Client: How does a small binder hold on to a long, mostly helical surface where greasy side chains alternate with polar and charged ones? My target is a methyl-accepting chemotaxis protein from Bacillaceae.

Target sequence: MVEKEMKEASTQVRVGEEQVEGLKTSYKNLDLNFKDITLMVSNLNNKSKTIANVTDRISEIAEQTNLLALNASIEAARAGEHGRGFAVVAQEVRRLAEDSKQATKDINEVKIVYLKKIAHLLI

Starting minibinder: MDFDEKFEKKLEKLEEIIAYLEEKLDKLFEKLKKIIKSENFEEKKEEYVKALKKFFKKYKEAQKILKELEKLLEEEEKKIKKLEKN

Backbone model:
Amino acid sequence: MVEKEMKEASTQVRVGEEQVEGLKTSYKNLDLNFKDITLMVSNLNNKSKTIANVTDRISEIAEQTNLLALNASIEAARAGEHGRGFAVVAQEVRRLAEDSKQATKDINEVKIVYLKKIAHLLI
Amino acid sequence: MDFDEKFEKKLEKLEEIIAYLEEKLDKLFEKLKKIIKSENFEEKKEEYVKALKKFFKKYKEAQKILKELEKLLEEEEKKIKKLEKN
Repeated sequence: MVEKEMKEASTQVRVGEEQVEGLKTSYKNLDLNFKDITLMVSNLNNKSKTIANVTDRISEIAEQTNLLALNASIEAARAGEHGRGFAVVAQEVRRLAEDSKQATKDINEVKIVYLKKIAHLLI
Repeated sequence: MDFDEKFEKKLEKLEEIIAYLEEKLDKLFEKLKKIIKSENFEEKKEEYVKALKKFFKKYKEAQKILKELEKLLEEEEKKIKKLEKN
């Protein structure tokens, strides 16, 4: 009778130890998942900063292209009949520069929203 | 191809195009000044228009790649949100 109850108590201790080991495994898996998500967010933030830098370079190109179009328009007007062909080129350059400026503006707006979203995920 | 590889491949191409555009833009300004003062105006005009069209084709390509990079980031962000909800 006493031997049987001692064996039953020993079994309950062993079962409890197995349950603790299961909890430790579950915690380790949760910790690994959290670290993976944190690395993914950090990587996304770094790539977003890279896009921001590239977008700034494209914006500068758009501004300089607009200046080129303006200079071409001015020189076409000064050239009179000689400049009629350049007026067509200047108009085309101006249209493309304006389209590029708008597209760059839209990308910058998305970049700002995106950076706010990443900051929210980190918090 | 995973996200990092797709992103880096597109970024490398984009940076190559941007460097090309930055270099050619300076030359386009200088050539415009010379052509307007030139007695060969009509002959050099056609060559200049051709260079402008090439420049803008590359510029449009750069914009397309930038939008593709933005889409890649958006897709990856959605994956992270799904993981956070689980």

Consultant: It has to cover the nonpolar stretches without stranding polar groups away from water, and this design lays two helices along the site. All structures and outcomes here are computed, so real binding may differ. Each variant is compared with the parent, the best design so far.

Client: Quick check on the binder replacements D4E and L14D: gain, loss, or wash?

Consultant: A large predicted loss. In the parent, Asp4 hydrogen-bonds to target Asn43 and pairs with target Lys47, while Leu14 rests on target Val54. The variant cannot be placed with confidence, so its contacts are unknown. Putting a charge against valine is a plausible cause, though both replacements could contribute.

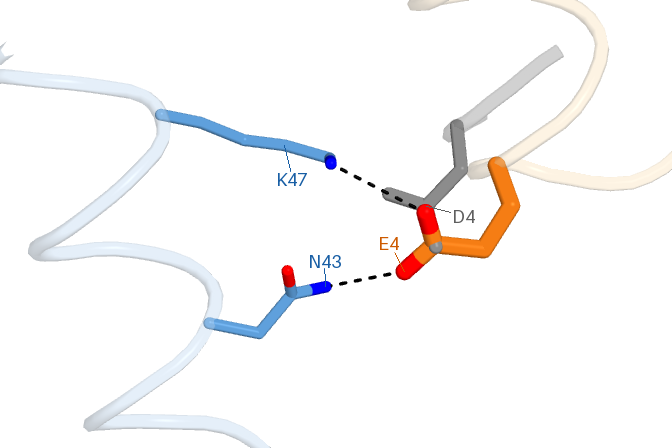
D4E near target Asn43 and Lys47, with the old side chain gray, the new one orange and target residues blue. Dashes in these pictures mark polar contacts in a single prediction; the text follows the consensus of the predictions, so the two can differ.

Client: Would F29I, Y59I and E84K hurt the binder's grip?

Consultant: No, predicted binding holds steady, and the parent stays. Ile29 keeps target Leu68 but gives up Gln64 and Leu67. Tyr59 lay against target Ile58, Ile61 and Ser100, whereas isoleucine only grazes the last two. Lys84 adds a hydrogen bond to the backbone of target Leu121, so gains and losses may cancel.

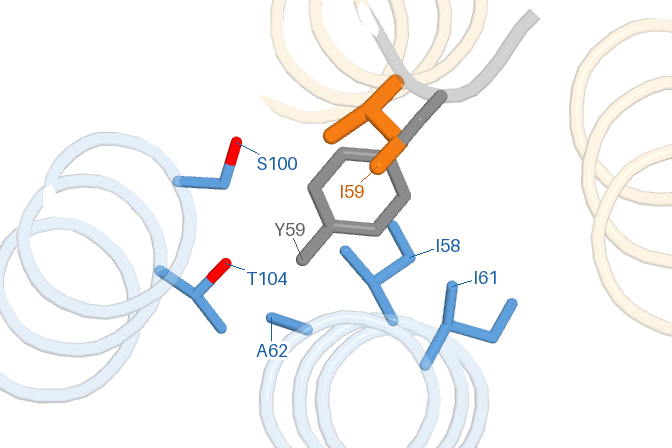
Y59I beside target Ile58, Ile61 and Ser100.

Client: True or false: I36T with Y59L strengthens binding.

Consultant: True, predicted binding improves, and this becomes the parent. Ile36 merely leaned on target Glu75; threonine's hydroxyl hydrogen-bonds to that carboxylate, and the residue also reaches target Ala79. Leu59 retains only target Ile61 of the tyrosine's partners. The new hydrogen bond is an attractive explanation, but the two replacements share the credit.

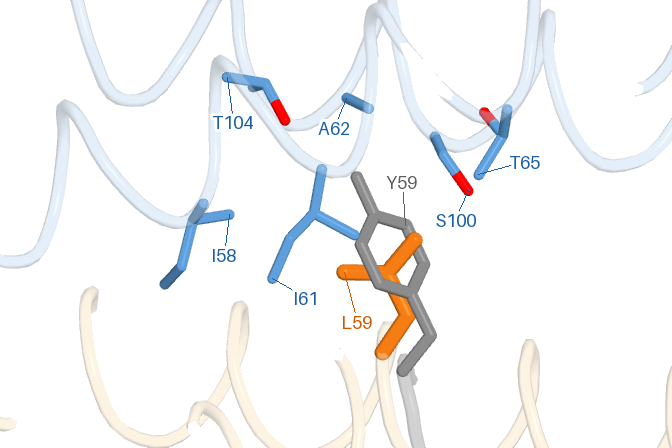
Y59L among target Ile58, Ile61, Thr65 and Ser100.

Client: Do F29H, V49S and E84K reduce binding?

Consultant: No, they are predicted to increase it, and all three carry forward into a new parent. His29 keeps a ring against target Leu67 and Leu68 but leaves Gln64. Ser49 only brushes target Val89, which valine packed against. Lys84 stays on target Ile37 and again donates a hydrogen bond to the Leu121 backbone, which glutamate's carboxylate cannot do. E84K also appeared in a variant that tied, so it does not guarantee a gain.

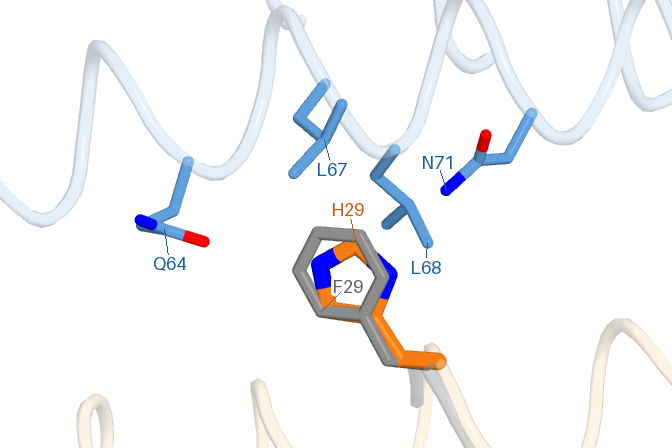
F29H beside target Gln64, Leu67 and Leu68.

Client: Can the T36N and F55L variant out-bind this parent?

Consultant: No, it falls short in the prediction. Asn36 preserves the hydrogen bond to target Glu75 but loses threonine's packing on Ala79 and Phe86. Leu55 touches target Thr65, as phenylalanine did. The hydrogen bond alone may be insufficient at binder position 36, or the missing ring at 55 may matter.

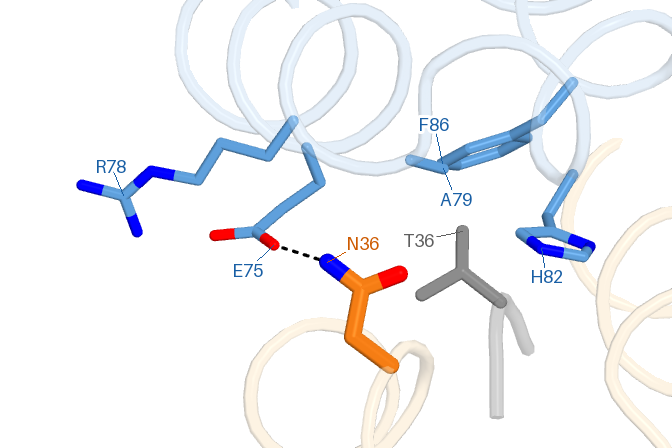
T36N near target Glu75, Ala79 and Phe86.

Client: Do L11P and L25H make the binder stickier?

Consultant: No, far less sticky by prediction. Leu11 sat on target Thr50, which proline hardly reaches. His25 maintains leucine's contact with target Gln64 and adds a hydrogen bond to its backbone, but binder Glu8 loses its salt bridge to target Lys47. Proline lacks the backbone NH a helix needs, so I suspect it disturbs the binder's first helix.

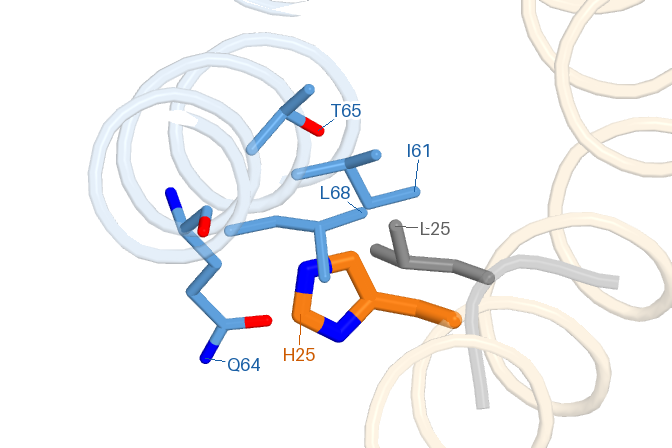
L25H beside target Ile61, Gln64 and Leu68.

Client: Now Y48L, L66M and L69Y: gain, loss, or wash?

Consultant: A heavy loss is predicted. Binder residue 48 shifts from target Val89 to Phe86. Leu66 nestled among target Ile51, Thr55, Ile58 and Ile107, and methionine lets go of Ile51. Tyr69 touches that isoleucine, as leucine did. This largely aliphatic patch may fit leucines best, though such modest contact changes do not explain the size of the drop.

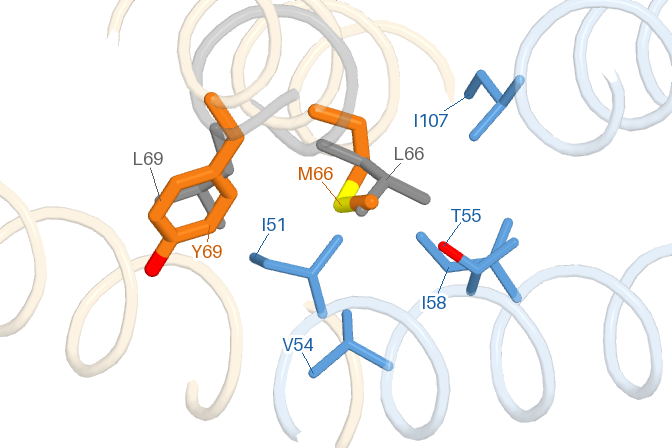
L66M and L69Y around target Ile51, Thr55, Ile58 and Ile107.

Client: Would F56E, K81E and K84E hurt the grip?

Consultant: Yes, they are expected to weaken it. Phe56 spanned target Thr65, Leu96 and Ala97; glutamate keeps only Leu96 and brings charge to a mostly nonpolar spot. Glu84 forfeits the hydrogen bond to target Leu121. Glu81 gains a salt bridge with target Lys117, which apparently cannot compensate.

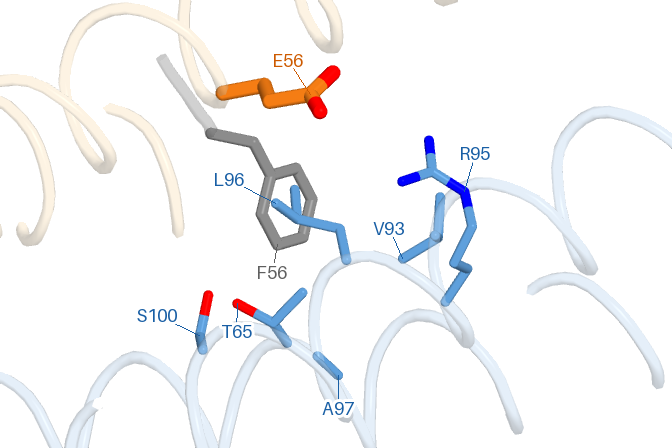
F56E near target Thr65, Leu96 and Ala97.

Client: True or false: A19V, F41Y and F56I together strengthen binding.

Consultant: False; modelled binding gets weaker. Val19, like alanine, only skims target Arg57. Phe41 covered target His82, Gly85 and Phe86, but tyrosine meets Ala79 instead. Ile56 holds only target Leu96, just as glutamate did, which suggests this position needs the ring's reach as well as its greasiness.

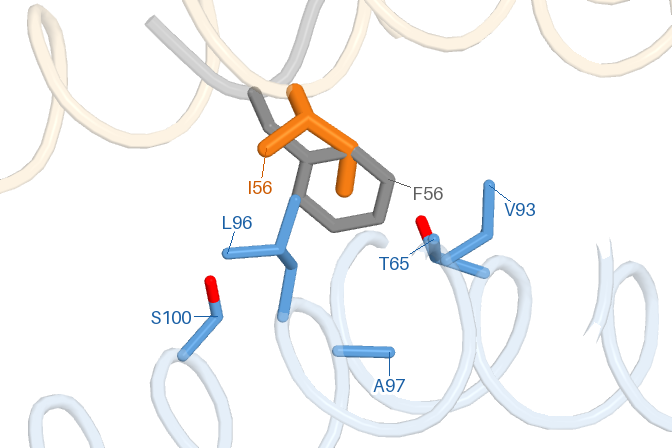
F56I beside target Thr65, Leu96 and Ala97.

Client: Do L14I, L59F and E70Q reduce binding?

Consultant: No, predicted binding holds, and the parent is unchanged. Ile14 preserves the nonpolar contact with target Val54. Phe59 adds target Ile58, Ala62 and Ser100 to leucine's Ile61. Gln70 keeps glutamate's packing on target Val110 and Tyr114, and its amide hydrogen-bonds to the Ile107 backbone. These extra contacts bring no net benefit.

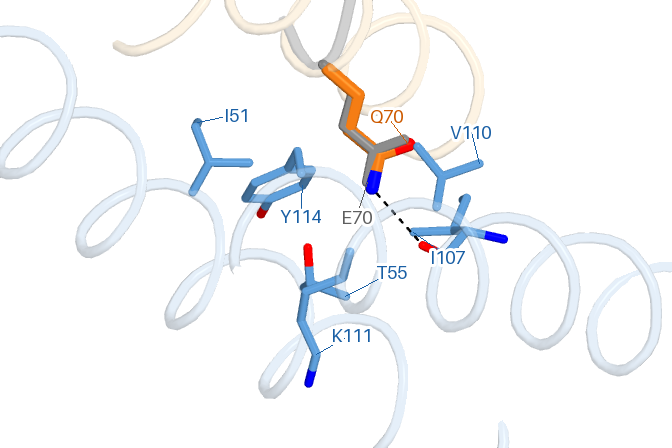
E70Q near target Ile107, Val110 and Tyr114.

Client: Can L32A with F41S out-bind the parent?

Consultant: No, it is computed to bind less well. Leu32 filled the space by target Asn71, Ala72, Glu75 and Phe86, while alanine just brushes Leu68. Ser41 makes no lasting contact in place of the ring, and binder Thr36 loses its hydrogen bond to target Glu75. Removing two large side chains probably uncovers the area around target Phe86.

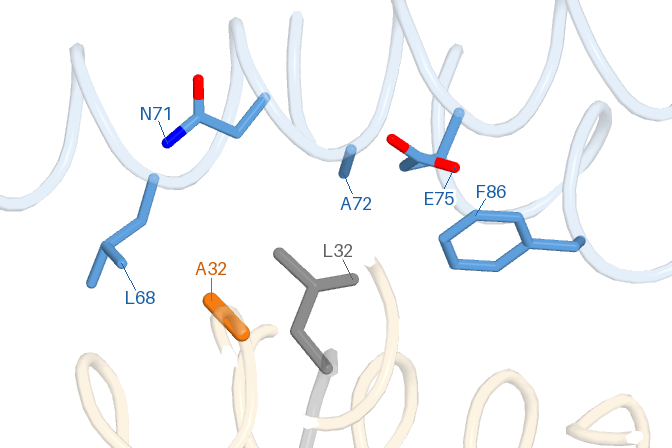
L32A beside target Asn71, Ala72, Glu75 and Phe86.

Client: Do T36I, K44D and K84E make it stickier?

Consultant: No, less sticky in the prediction. Ile36 touches target Glu75, Ala79 and Phe86 but cannot form threonine's hydrogen bond. Glu84 stays on target Ile37 without lysine's bond to Leu121. Binder residue 44 has no persistent target contact either way. The two lost hydrogen bonds are the likeliest cause, though neither is isolated.

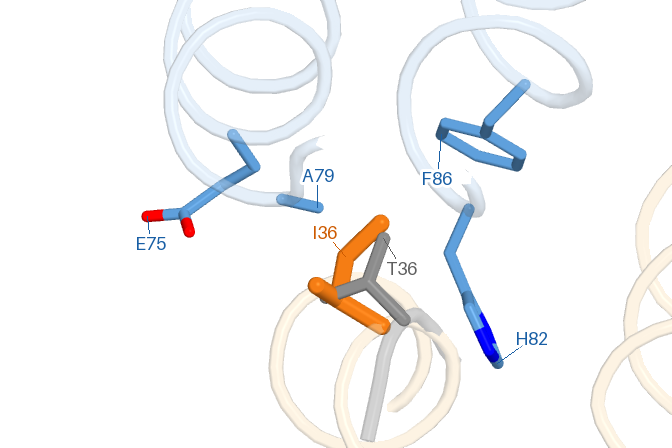
T36I near target Glu75, Ala79 and Phe86.

Client: F3R with Q63S: gain, loss, or wash?

Consultant: A large computed loss. Phe3 lay against target Leu44 and Lys47; arginine finds no stable partner and may be repelled by that lysine. Gln63 hydrogen-bonded to target Thr104 and the Ser100 backbone while packing on Ile107. Serine seems too short to do the same, so the binder gives up two separate footholds.

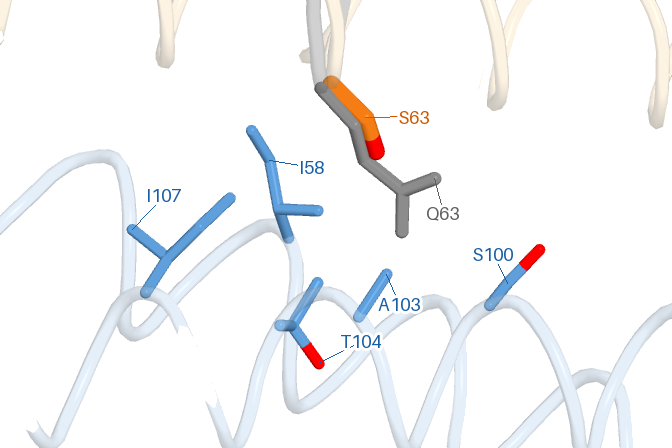
Q63S beside target Ser100, Thr104 and Ile107.

Client: Would F55M and L83M hurt the grip?

Consultant: Yes, predicted binding weakens. Met55 scarcely reaches target Thr65, where the ring rested, while Met83 retains leucine's contacts with target Ile37 and Met40. Flexible methionine may fill these spaces less well. Farther away, binder Glu8 also loses its salt bridge to target Lys47.

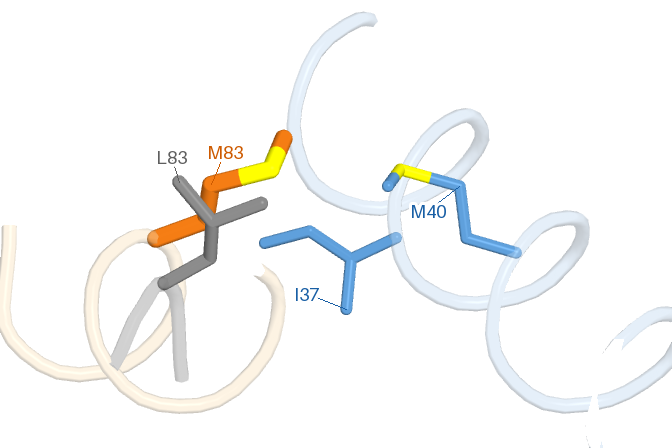
L83M against target Ile37 and Met40.

Client: True or false: F7H, K53Q and F55N strengthen binding.

Consultant: False; modelled binding gets much weaker. The more polar His7 keeps target Lys47 but loses phenylalanine's contact with Ile51. Asn55 hardly meets target Thr65, and binder residue 53 is marginal before and after. Lost nonpolar coverage is a reasonable reading. Every variant replacing Phe55 fares worse, although each carries other replacements too.

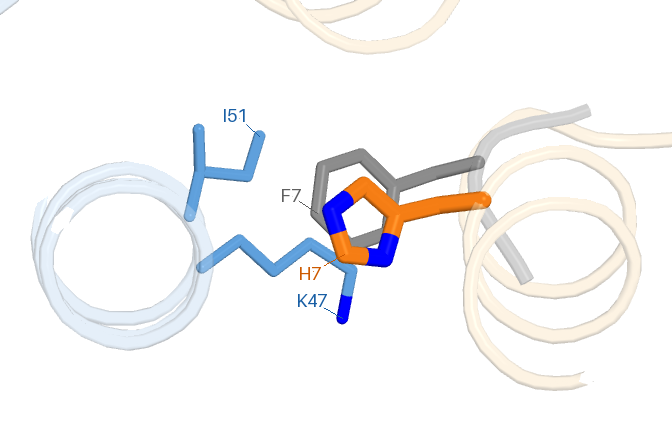
F7H near target Lys47 and Ile51.

Client: Do Q63E and E70D reduce binding?

Consultant: Yes, a reduction is predicted. Glu63 hydrogen-bonds to target Ser100 but loses glutamine's bonds to that residue's backbone and to Thr104, along with the Ile107 contact. Asp70 falls away from target Val110 and Tyr114. Since glutamine is tolerated at binder position 70, length may matter more there than charge.

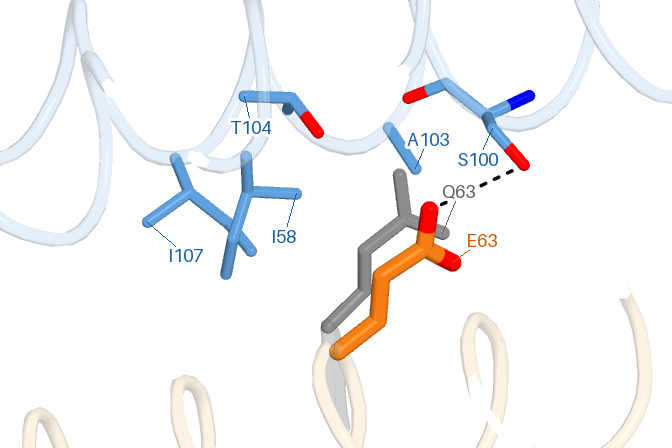
Q63E beside target Ser100, Thr104 and Ile107.

Client: Which design is best overall?

Consultant: The one carrying F29H, I36T, V49S, Y59L and E84K. It is predicted to bind far better than the start, with a confidently modelled interface.

Final sequence: MDFDEKFEKKLEKLEEIIAYLEEKLDKLHEKLKKITKSENFEEKKEEYSKALKKFFKKLKEAQKILKELEKLLEEEEKKIKKLKKN

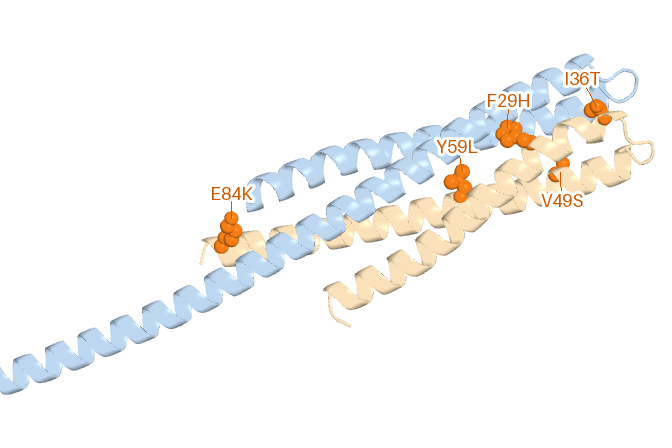
The final complex, with the target pale blue, the binder pale orange and side chains that differ from the start as orange spheres.

Client: So what does this target want from a binder?

Consultant: The predictions favor a long run of well-fitted nonpolar side chains, though replacements came in groups and single-position preferences are inferences. Binder Phe3 and Phe7 cover target Leu44, Lys47 and Ile51, and Leu66 fills the patch between target Ile51 and Ile107. Binder Leu32 and Phe41 flank target Phe86, while Phe55 and Phe56 meet target Thr65. Binder position 14 takes leucine or isoleucine, and 59 accepts several hydrophobic shapes.

The favored polar residues pack as well as hydrogen-bond: binder Thr36 at target Glu75, Gln63 at target Ser100 and Thr104, and Lys84 at the target Leu121 backbone. Binder position 70 suits glutamate or glutamine, long enough to reach target Val110 and Tyr114, and acidic binder residues complement target Lys47 and Arg57.

The predictions argue against charges on nonpolar patches, proline within a helix, and shrinking the main anchoring side chains. An added salt bridge or hydrogen bond is unlikely to make up for lost fit elsewhere.